Scientist: One aspartate stands out at this site. It lies on a strand, with a second aspartate close by on a helix and greasy side chains all around, so a binder has to satisfy charge and oil in the same small space. The target is a bacterial nucleotidyltransferase domain-containing protein, and the sequence here may be only one domain of it. The binder is a nanobody. Numbering simply runs along each chain as shown.

Target: MEAEDPAELIEKIRQCCSREQAILAAYIFGSGAAGRMRATSDVDVAVWVAPEHEDDFPFLAFAADLDRECRRTVDLVLLNRAGELLKYQVRRHGRLIFERDPRRRRQFEVSSRKRFEDFLYLHKRYMRKVL
Starting nanobody: QVQLQESGGGLVQAGGSLRLSCAASGGTGSPGTMGWFRQAPGKEREFVAASLRILQPTYYADSVRGRFTISRDNAKNTVYLEMNSLKPEDTAVYYCAAHERDSLRAYRRSAYDFWGQGTQVTVSS

Computed backbone of the complex, before any changes:
């Protein structure tokens, strides 16, 4: 079984993203972000697409392209539709591997951080009431 | 063992709407991953939509995005599929599926351990 170099895998993912104009940023996270991978290991990729294309982005078709090009299962997440906890995990523990529009990406990340702070505040209140 | 019970299927004209429900029981709480698959005659079972309990992304097949909406009621251990603008191509048996934990592979059939019996949706032209 040939194990693929993490840098080569990242480059394949990058190339797939570049062909999809709607994708403005992509991250790897989980075991792929840690750089420790086996040939049969799943890779977690999160993509953030332009909001104006959120409703027509071909998610399953792109996921299939990633599996084919990477010759392994690549678990894909559309960040536009993720909850704030997952967005936080990608920001905290992921690695940015592709960006097309740095300004829009940074604005997205700032907005997501603010929303996550609100999310934590609300959940702390509920936990206090339950305890 | 988690058990899944679908309801809400039926016959509807093209352009119409249906709401499917899937109630989970027998587990220790609301399953982390719940999803819908469908199987038309002569075709393989295909992914439709999924929702995660904790991480909260929703997943949709490309052919249903914009028309179908998945939602959860964790207090009732129930997942819903609101199907609007139905087309004859949506005709299939719809299956609820679940996995105990949140799974980012929720659009893949292999992510699921528990399956319902299915409910028929028929869309006439």
């Amino acid at each position: 079984m040939e194990a693929e170099d993490p840098a080569e895998l990242i480059e394949k993912i990058r190339q797939c993203c570049s062909r999809e104009q709607a994708i403005l940023a992509a991250y790897i996270f989980g075991s792929g972000a840690a750089g420790r991978m086996r040939a049969t290991s799943d890779v977690d990729v999160a993509v953030w697409v332009a909001p104006e294309h959120e409703d027509d982005f071909p998610f399953l078709a792109f996921a299939a392209d990633l599996d084919r090009e990477c010759r392994r299962t690549v678990d894909l997440v559309l960040l536009n539709r993720a909850g704030e906890l997952l967005k936080y995990q990608v920001r905290r523990h992921g690695r940015l591997i592709f960006e097309r529009d740095p300004r829009r990406r940074r604005q997205f990340e700032v907005s997501s951080r603010k929303r996550f702070e609100d999310f934590l505040y609300l959940h702390k209140r509920y936990m206090r009431k339950v305890l | 063992q988690v058990q899944l019970q679908e309801s809400g299927g039926g016959l509807v004209q093209a352009g119409g709407s249906l709401r499917l429900s899937c109630a989970a029981s027998g587990g220790t709480g609301s399953p982390g991953t719940m999803g819908w698959f469908r199987q038309a005659p002569g075709k393989e079972r295909e992914f439709v939509a999924a929702s995660l309990r904790i991480l909260q992304p929703t997943y949709y097949a490309d052919s249903v995005r914009g028309r179908f909406t998945i939602s959860r009621d964790n207090a009732k251990n129930t997942v819903y599929l609101e199907m609007n603008s139905l087309k004859p191509e949506d005709t299939a048996v719809y299956y609820c599926a679940a996995h105990e934990r949140d799974s980012l592979r929720a659009y893949r059939r292999s992510a699921y351990d528990f399956w319902g019996q299915g409910t028929q949706v028929t869309v006439s032209s």

Colleague: The aspartate on the strand is target Asp75, and its helical partner is Asp67. In the starting model, the binder's Arg108, in CDR3, forms salt bridges with both. Around that, binder Tyr107 and Leu104 pack on hydrophobic target residues, and CDR2 runs along target Leu85, Leu86 and the loop at Arg81 to Gly83. Keep one caution in mind: both the complexes and the verdicts on binding come from computer models, not from measurements.

Scientist: Each step then tries its edits on the incumbent, the best design so far. The first is in CDR2, glutamine 56 to glutamate. What happens?

Colleague: The edit is predicted to bind more tightly, so it becomes the incumbent. Gln56 sits at the rim, only grazing target Arg81 and Gly83, and Glu56 touches little more than that. What changes is the charge: a negative side chain now lies near the positive Arg81, which may be the source of the gain, although no salt bridge is modelled.

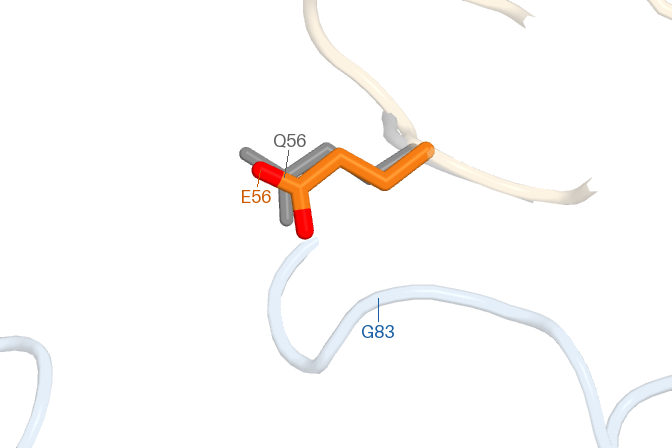
Glutamine 56 to glutamate, with the old side chain in gray, the new one in orange and target Gly83 in blue. The close-ups each come from a single predicted structure, whose polar contacts are dashed; a bond that most other predictions lack is treated as absent in the text.

Scientist: Next door, leucine 55 to alanine. How much does that side chain matter?

Colleague: A great deal: predicted affinity decreases sharply, and the incumbent stays. Leu55 packs on target Leu85 and Leu86, while its backbone hydrogen-bonds to the backbone of Gly83. Ala55 keeps only a light touch on Gly83. The likely reason is size, since a methyl group is too small to fill the space over the two leucines.

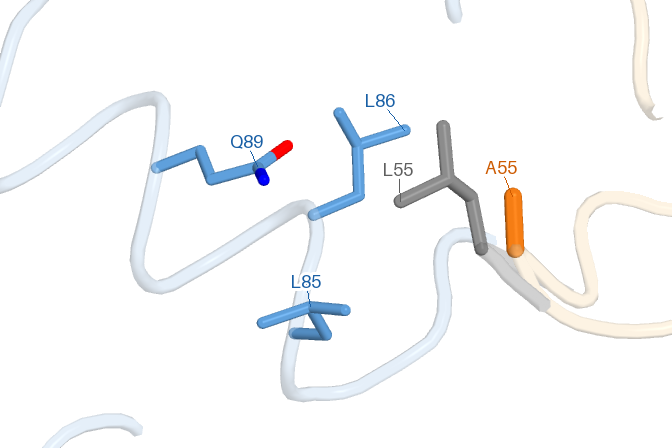
Leucine 55 to alanine, shown with target Leu85, Leu86 and Gln89.

Scientist: Then consider the opposite change at that position, leucine 55 to phenylalanine.

Colleague: This one scores below the incumbent, by a plain margin rather than a large one, and is dropped. Phe55 keeps the backbone hydrogen bond to Gly83 and the packing on Leu85 and Leu86, and it also reaches Gln89. So the list of contacts doesn't account for the loss. A bulkier, flat ring may simply fit this spot less well than leucine does.

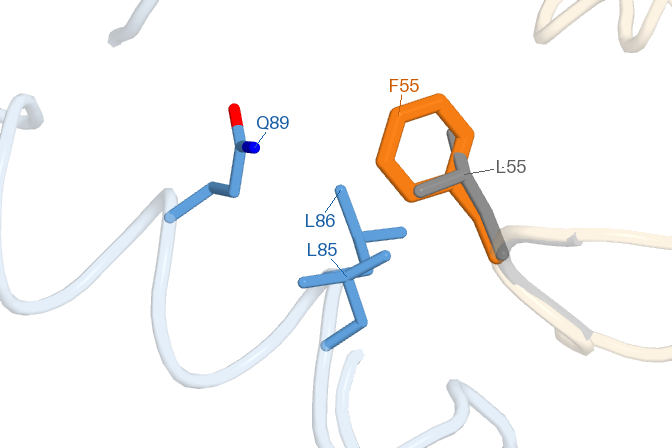
Leucine 55 to phenylalanine, shown with target Leu85, Leu86 and Gln89.

Scientist: Two residues along the same loop, proline 57 to glycine. That removes a whole side chain.

Colleague: It is nevertheless predicted to improve binding, and glycine 57 is carried forward. Pro57 packs on target Val77, Ala82 and Leu86, whereas Gly57 only brushes Arg81, Ala82 and Gly83. On contacts alone you would expect a loss. Binder Leu104 does pick up packing on Val77 in this model, but that is a small clue, and the contacts don't really explain the gain.

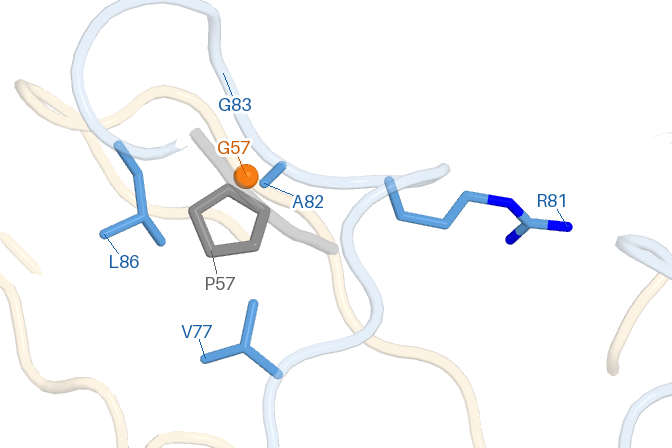
Proline 57 to glycine, shown with target Val77, Arg81, Ala82, Gly83 and Leu86.

Scientist: With glutamate 56 and glycine 57 in place, the next edit is threonine 58 to serine.

Colleague: There is no real change in predicted binding, so the incumbent stands. Thr58 meets the target through its backbone, which hydrogen-bonds to the backbone of Arg81, and Ser58 does the same. The two side chains are both small and polar, which fits the level result. The model does lose the backbone hydrogen bond between Leu55 and Gly83, apparently at little cost.

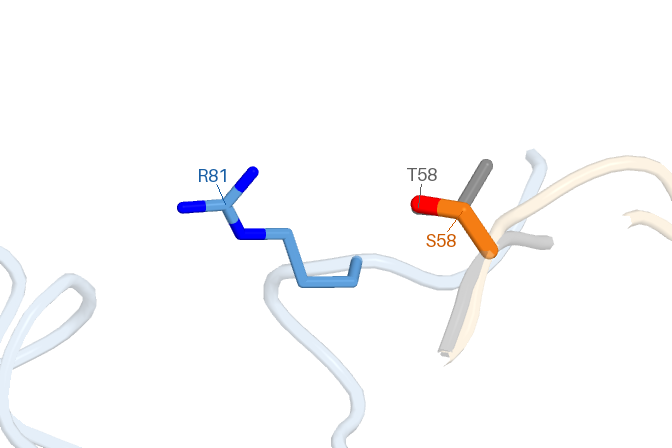
Threonine 58 to serine, shown with target Arg81.

Scientist: Over to CDR3, and leucine 104 to isoleucine, the same atoms in a different shape.

Colleague: The two come out about level, and leucine is kept. Leu104 packs on target Phe29 and Val77. Ile104 holds both and also lies against Asp44 and Asp75. Both side chains are hydrophobic and equal in size, so it is reasonable that the site hardly distinguishes them.

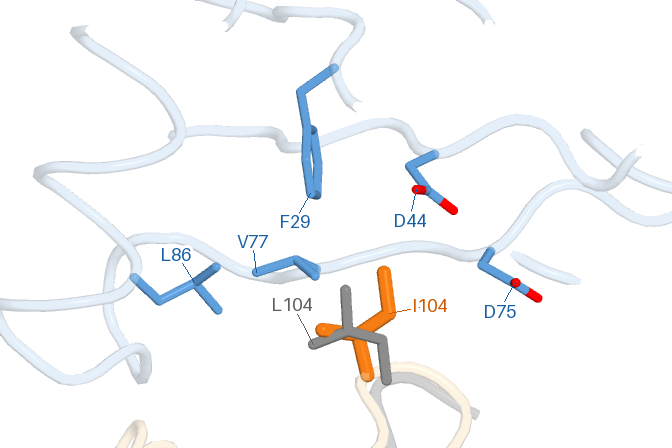
Leucine 104 to isoleucine, shown with target Phe29, Asp44, Asp75, Val77 and Leu86.

Scientist: Now the residue that answers the aspartates, arginine 108 to tyrosine.

Colleague: A large predicted loss, and the edit is rejected. Arg108 forms salt bridges with Asp67 and Asp75, and its side chain also hydrogen-bonds to the backbone of Val74. Tyr108 manages a single hydrogen bond, to Asp67. Tyrosine carries no positive charge, so both aspartates lose their ionic partner, and that is the probable cause.

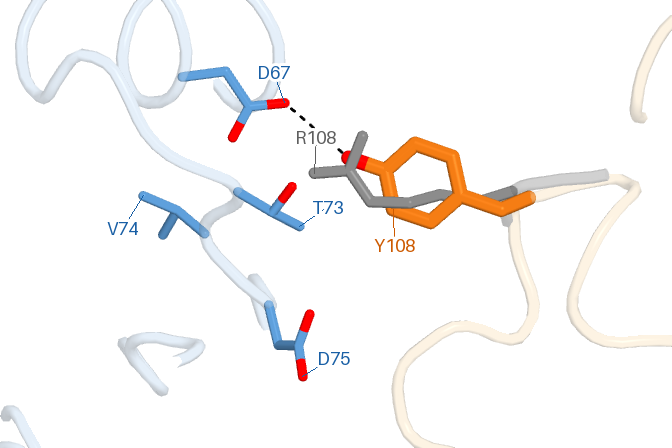
Arginine 108 to tyrosine, shown with target Asp67, Thr73, Val74 and Asp75.

Scientist: The next step makes three edits at once: glycine 57 to alanine, threonine 58 to isoleucine and serine 110 to glutamate.

Colleague: Together they score above the incumbent, and all three are carried forward. Ala57 packs on target Ala82, which Gly57 only grazed. Ile58 keeps the backbone hydrogen bond to Arg81. Residue 110, in CDR3, has no steady contact with the target either as serine or as glutamate. Elsewhere, binder Tyr59 now packs on Val77, and Arg108 on Thr73. Because the edits arrive together, nothing here says which of them helps, or whether one is merely carried along.

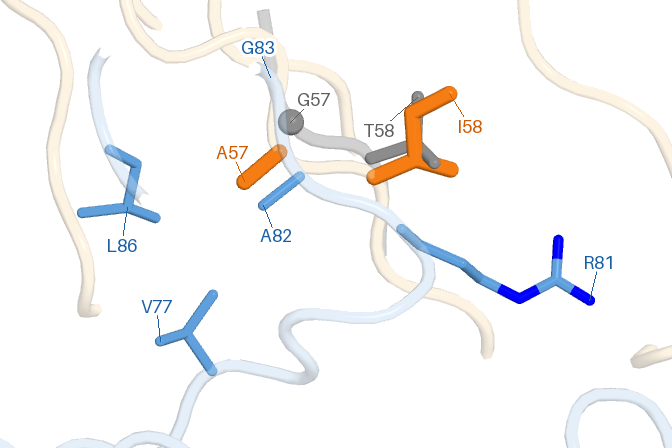
Glycine 57 to alanine and threonine 58 to isoleucine, shown with target Val77, Arg81, Ala82, Gly83 and Leu86.

Scientist: Back to the rim of CDR2, with glutamate 56 to tyrosine.

Colleague: This edit is predicted to impair binding badly, so glutamate stays. Tyr56 does pack on Gly83, more contact than Glu56 makes there. In exchange, Ala57 lets go of Ala82 and Tyr59 lets go of Val77. The negative charge near Arg81 is gone too. The loss may come from a large ring disturbing its neighbours in the loop.

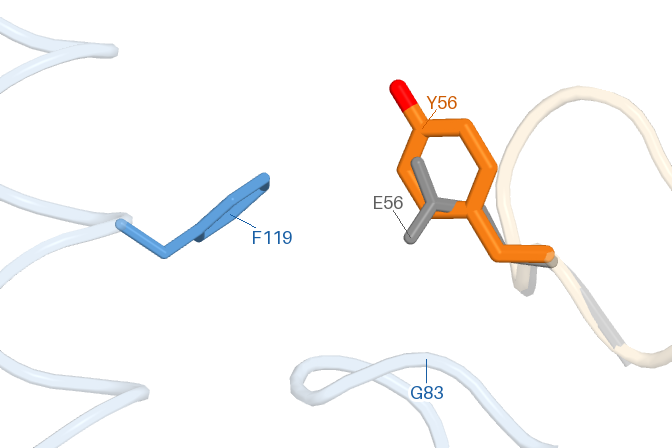
Glutamate 56 to tyrosine, shown with target Gly83 and Phe119.

Scientist: And one of those neighbours, tyrosine 59 to isoleucine?

Colleague: It is predicted to bind more weakly, a plain loss, and tyrosine remains. Tyr59 packs on target Phe59 and Val77. Ile59 keeps Phe59 but no longer reaches Val77. Isoleucine is hydrophobic but smaller and not aromatic, so it probably covers less of this greasy patch.

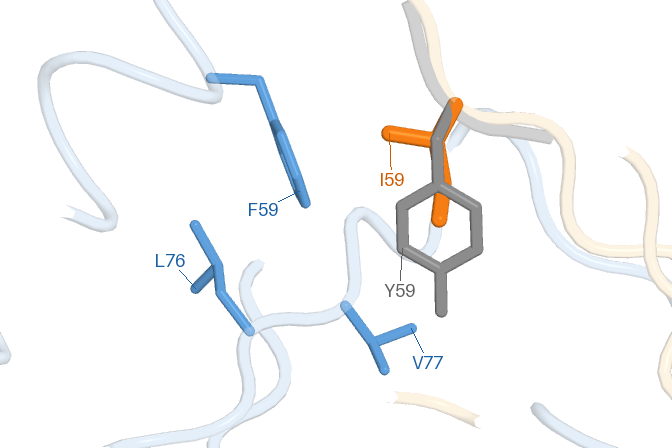
Tyrosine 59 to isoleucine, shown with target Phe59, Leu76 and Val77.

Scientist: Tyrosine 107 to phenylalanine removes just a hydroxyl group. Does the site notice?

Colleague: Hardly. Predicted affinity stays about where it was, and the incumbent is kept. The side chain of Tyr107 hydrogen-bonds to the backbone of Val74 and Leu76 while its ring packs on Phe59, Leu60, Ala63 and Leu76. Phe107 loses the hydrogen bonds and keeps all the packing. Around it the model trades contacts: Arg108 gives up its salt bridge with Asp75, while Tyr59 and Leu104 each gain a hydrogen bond to the backbone of Leu76. Those shifts may roughly cancel out.

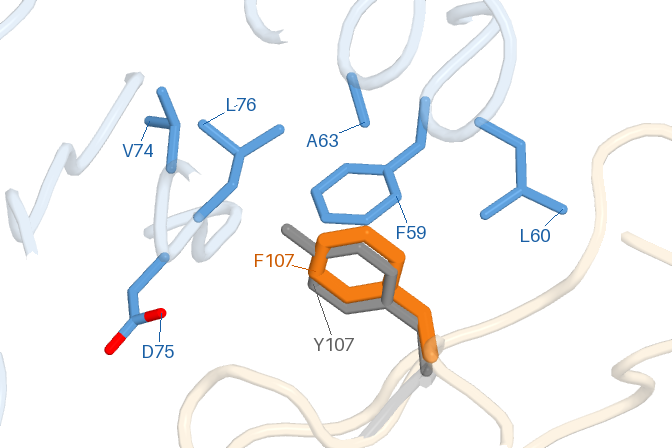
Tyrosine 107 to phenylalanine, shown with target Phe59, Leu60, Ala63, Val74, Asp75 and Leu76.

Scientist: Then take the ring away as well, tyrosine 107 to isoleucine.

Colleague: Again the score is about even, and tyrosine stays. That is surprising from the contacts, because Ile107 packs only on Leu60, Leu104 loses Val77, and Arg108 loses its salt bridge with Asp75. Isoleucine is still hydrophobic, which may be what counts most here, but the contacts alone would suggest a loss.

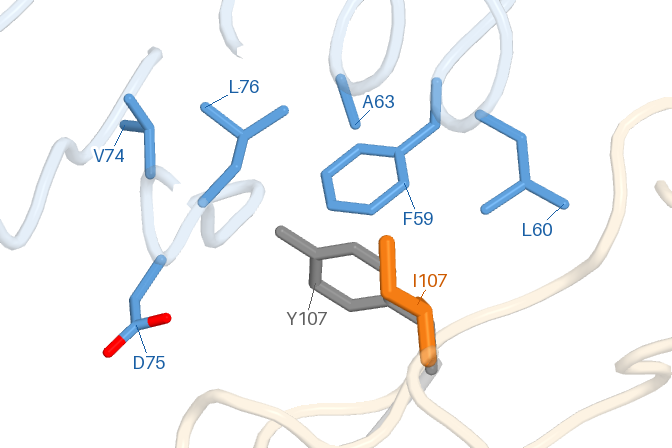
Tyrosine 107 to isoleucine, shown with target Phe59, Leu60, Ala63, Val74, Asp75 and Leu76.

Scientist: Leucine 104 to aspartate puts a charge where there was oil. How does that fare?

Colleague: Far below the incumbent, so it goes no further. Leu104's packing on Phe29 and Val77 disappears, and Asp104 ends up close to target Asp44, which has the same negative charge. Repulsion between the two, added to the lost packing, is a likely reason. Binder Arg65 also loses its contacts with Asp56.

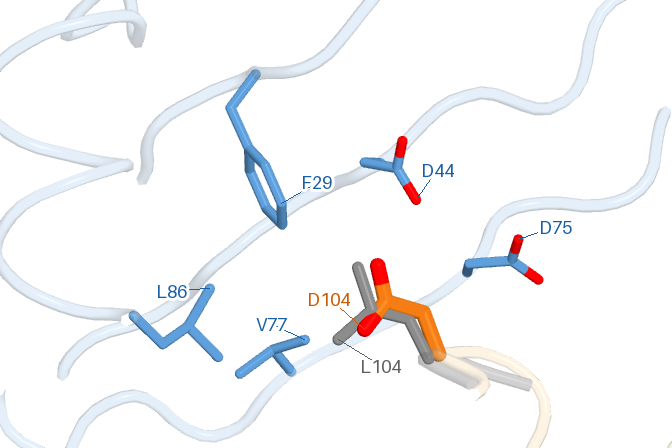
Leucine 104 to aspartate, shown with target Phe29, Asp44, Asp75, Val77 and Leu86.

Scientist: Position 107 once more, this time tyrosine 107 to asparagine.

Colleague: A steep predicted loss, and tyrosine is retained. The modelling doesn't settle on a trustworthy placement for this variant, so its contacts can't be read. Asparagine is small and polar, a poor match for the hydrophobic surface that Tyr107 covers, and that would fit the result.

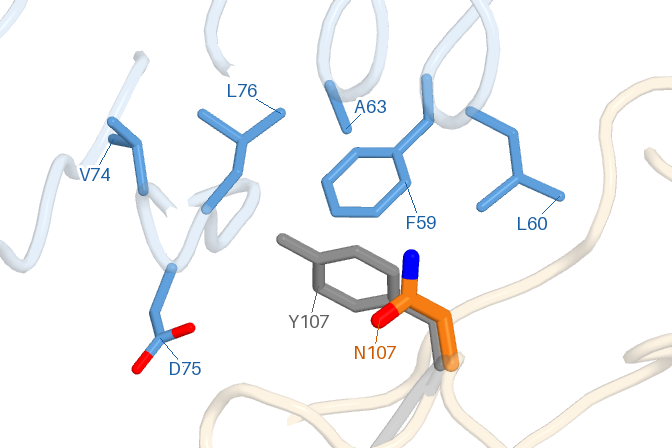
Tyrosine 107 to asparagine, with the variant laid onto the earlier design's pose, shown with target Phe59, Leu60, Ala63, Val74, Asp75 and Leu76.

Scientist: And leucine 55 to proline?

Colleague: Predicted binding drops heavily, and the edit is discarded. Pro55 still packs on Leu85 and Leu86, but its backbone hydrogen bond to Gly83 is gone. Glu56 forms one there instead, while Ala57 and Tyr59 lose their packing on Ala82 and Val77. Proline's ring restricts the backbone, which may be what upsets the loop.

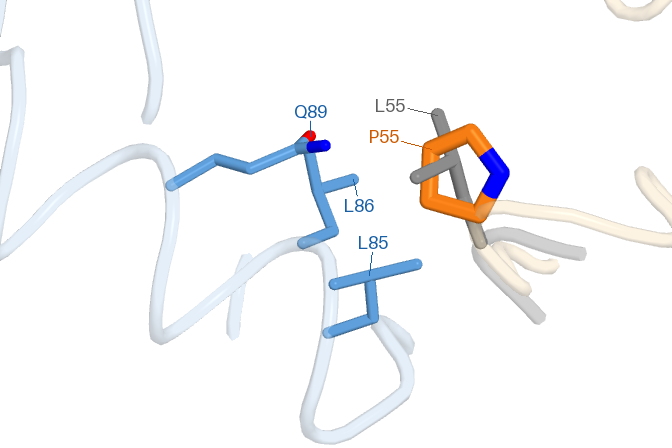
Leucine 55 to proline, shown with target Leu85, Leu86 and Gln89.

Scientist: That was the last step. Which design ends up on top?

Colleague: The one from the three-edit step. It differs from the start by glutamate 56, alanine 57, isoleucine 58 and glutamate 110, and it is predicted to bind far more tightly than the starting nanobody, with a confidently modelled interface.

Best design: QVQLQESGGGLVQAGGSLRLSCAASGGTGSPGTMGWFRQAPGKEREFVAASLRILEAIYYADSVRGRFTISRDNAKNTVYLEMNSLKPEDTAVYYCAAHERDSLRAYRREAYDFWGQGTQVTVSS

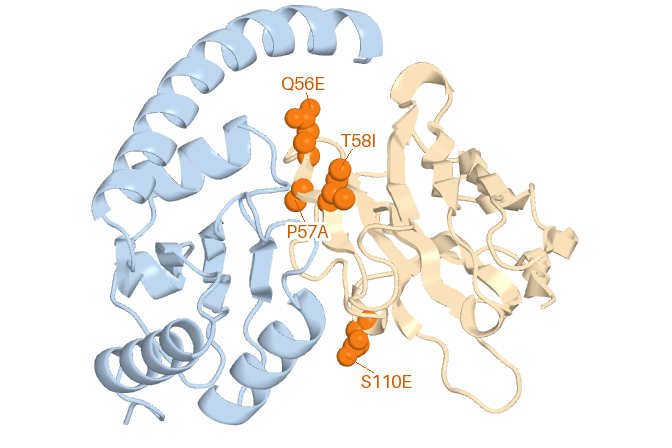
The whole final complex, with the target in pale blue, the binder in pale orange and the side chains that differ from the start as orange spheres.

Scientist: So what does this target want from a binder?

Colleague: The predictions favor a positive charge for the aspartates and well-fitted hydrophobic side chains around it. At 108, that means arginine facing Asp67 and Asp75; tyrosine is no substitute. At 104, leucine and isoleucine serve equally well against Phe29 and Val77, and a negative charge should be avoided. At 107, the side chain should be hydrophobic: tyrosine, phenylalanine and isoleucine score alike, while asparagine fails.

Scientist: And CDR2?

Colleague: Leucine is the best of the four residues tried at 55, with alanine too small, phenylalanine somewhat worse and proline much worse. At 56, glutamate beats glutamine, and tyrosine is to be avoided. At 59, tyrosine is favored over isoleucine. Glycine beats proline at 57, but alanine 57, isoleucine 58 and glutamate 110 were only judged together, so their separate worth stays open.

Scientist: What about the contacts that no edit touched?

Colleague: In the final model, binder Phe47 packs on Leu60, Asp62 and Arg65 hydrogen-bond to the target's backbone between Asp55 and Ala61, and Arg105 forms a salt bridge with Asp75. They look worth keeping, but that rests on the modelled contacts alone.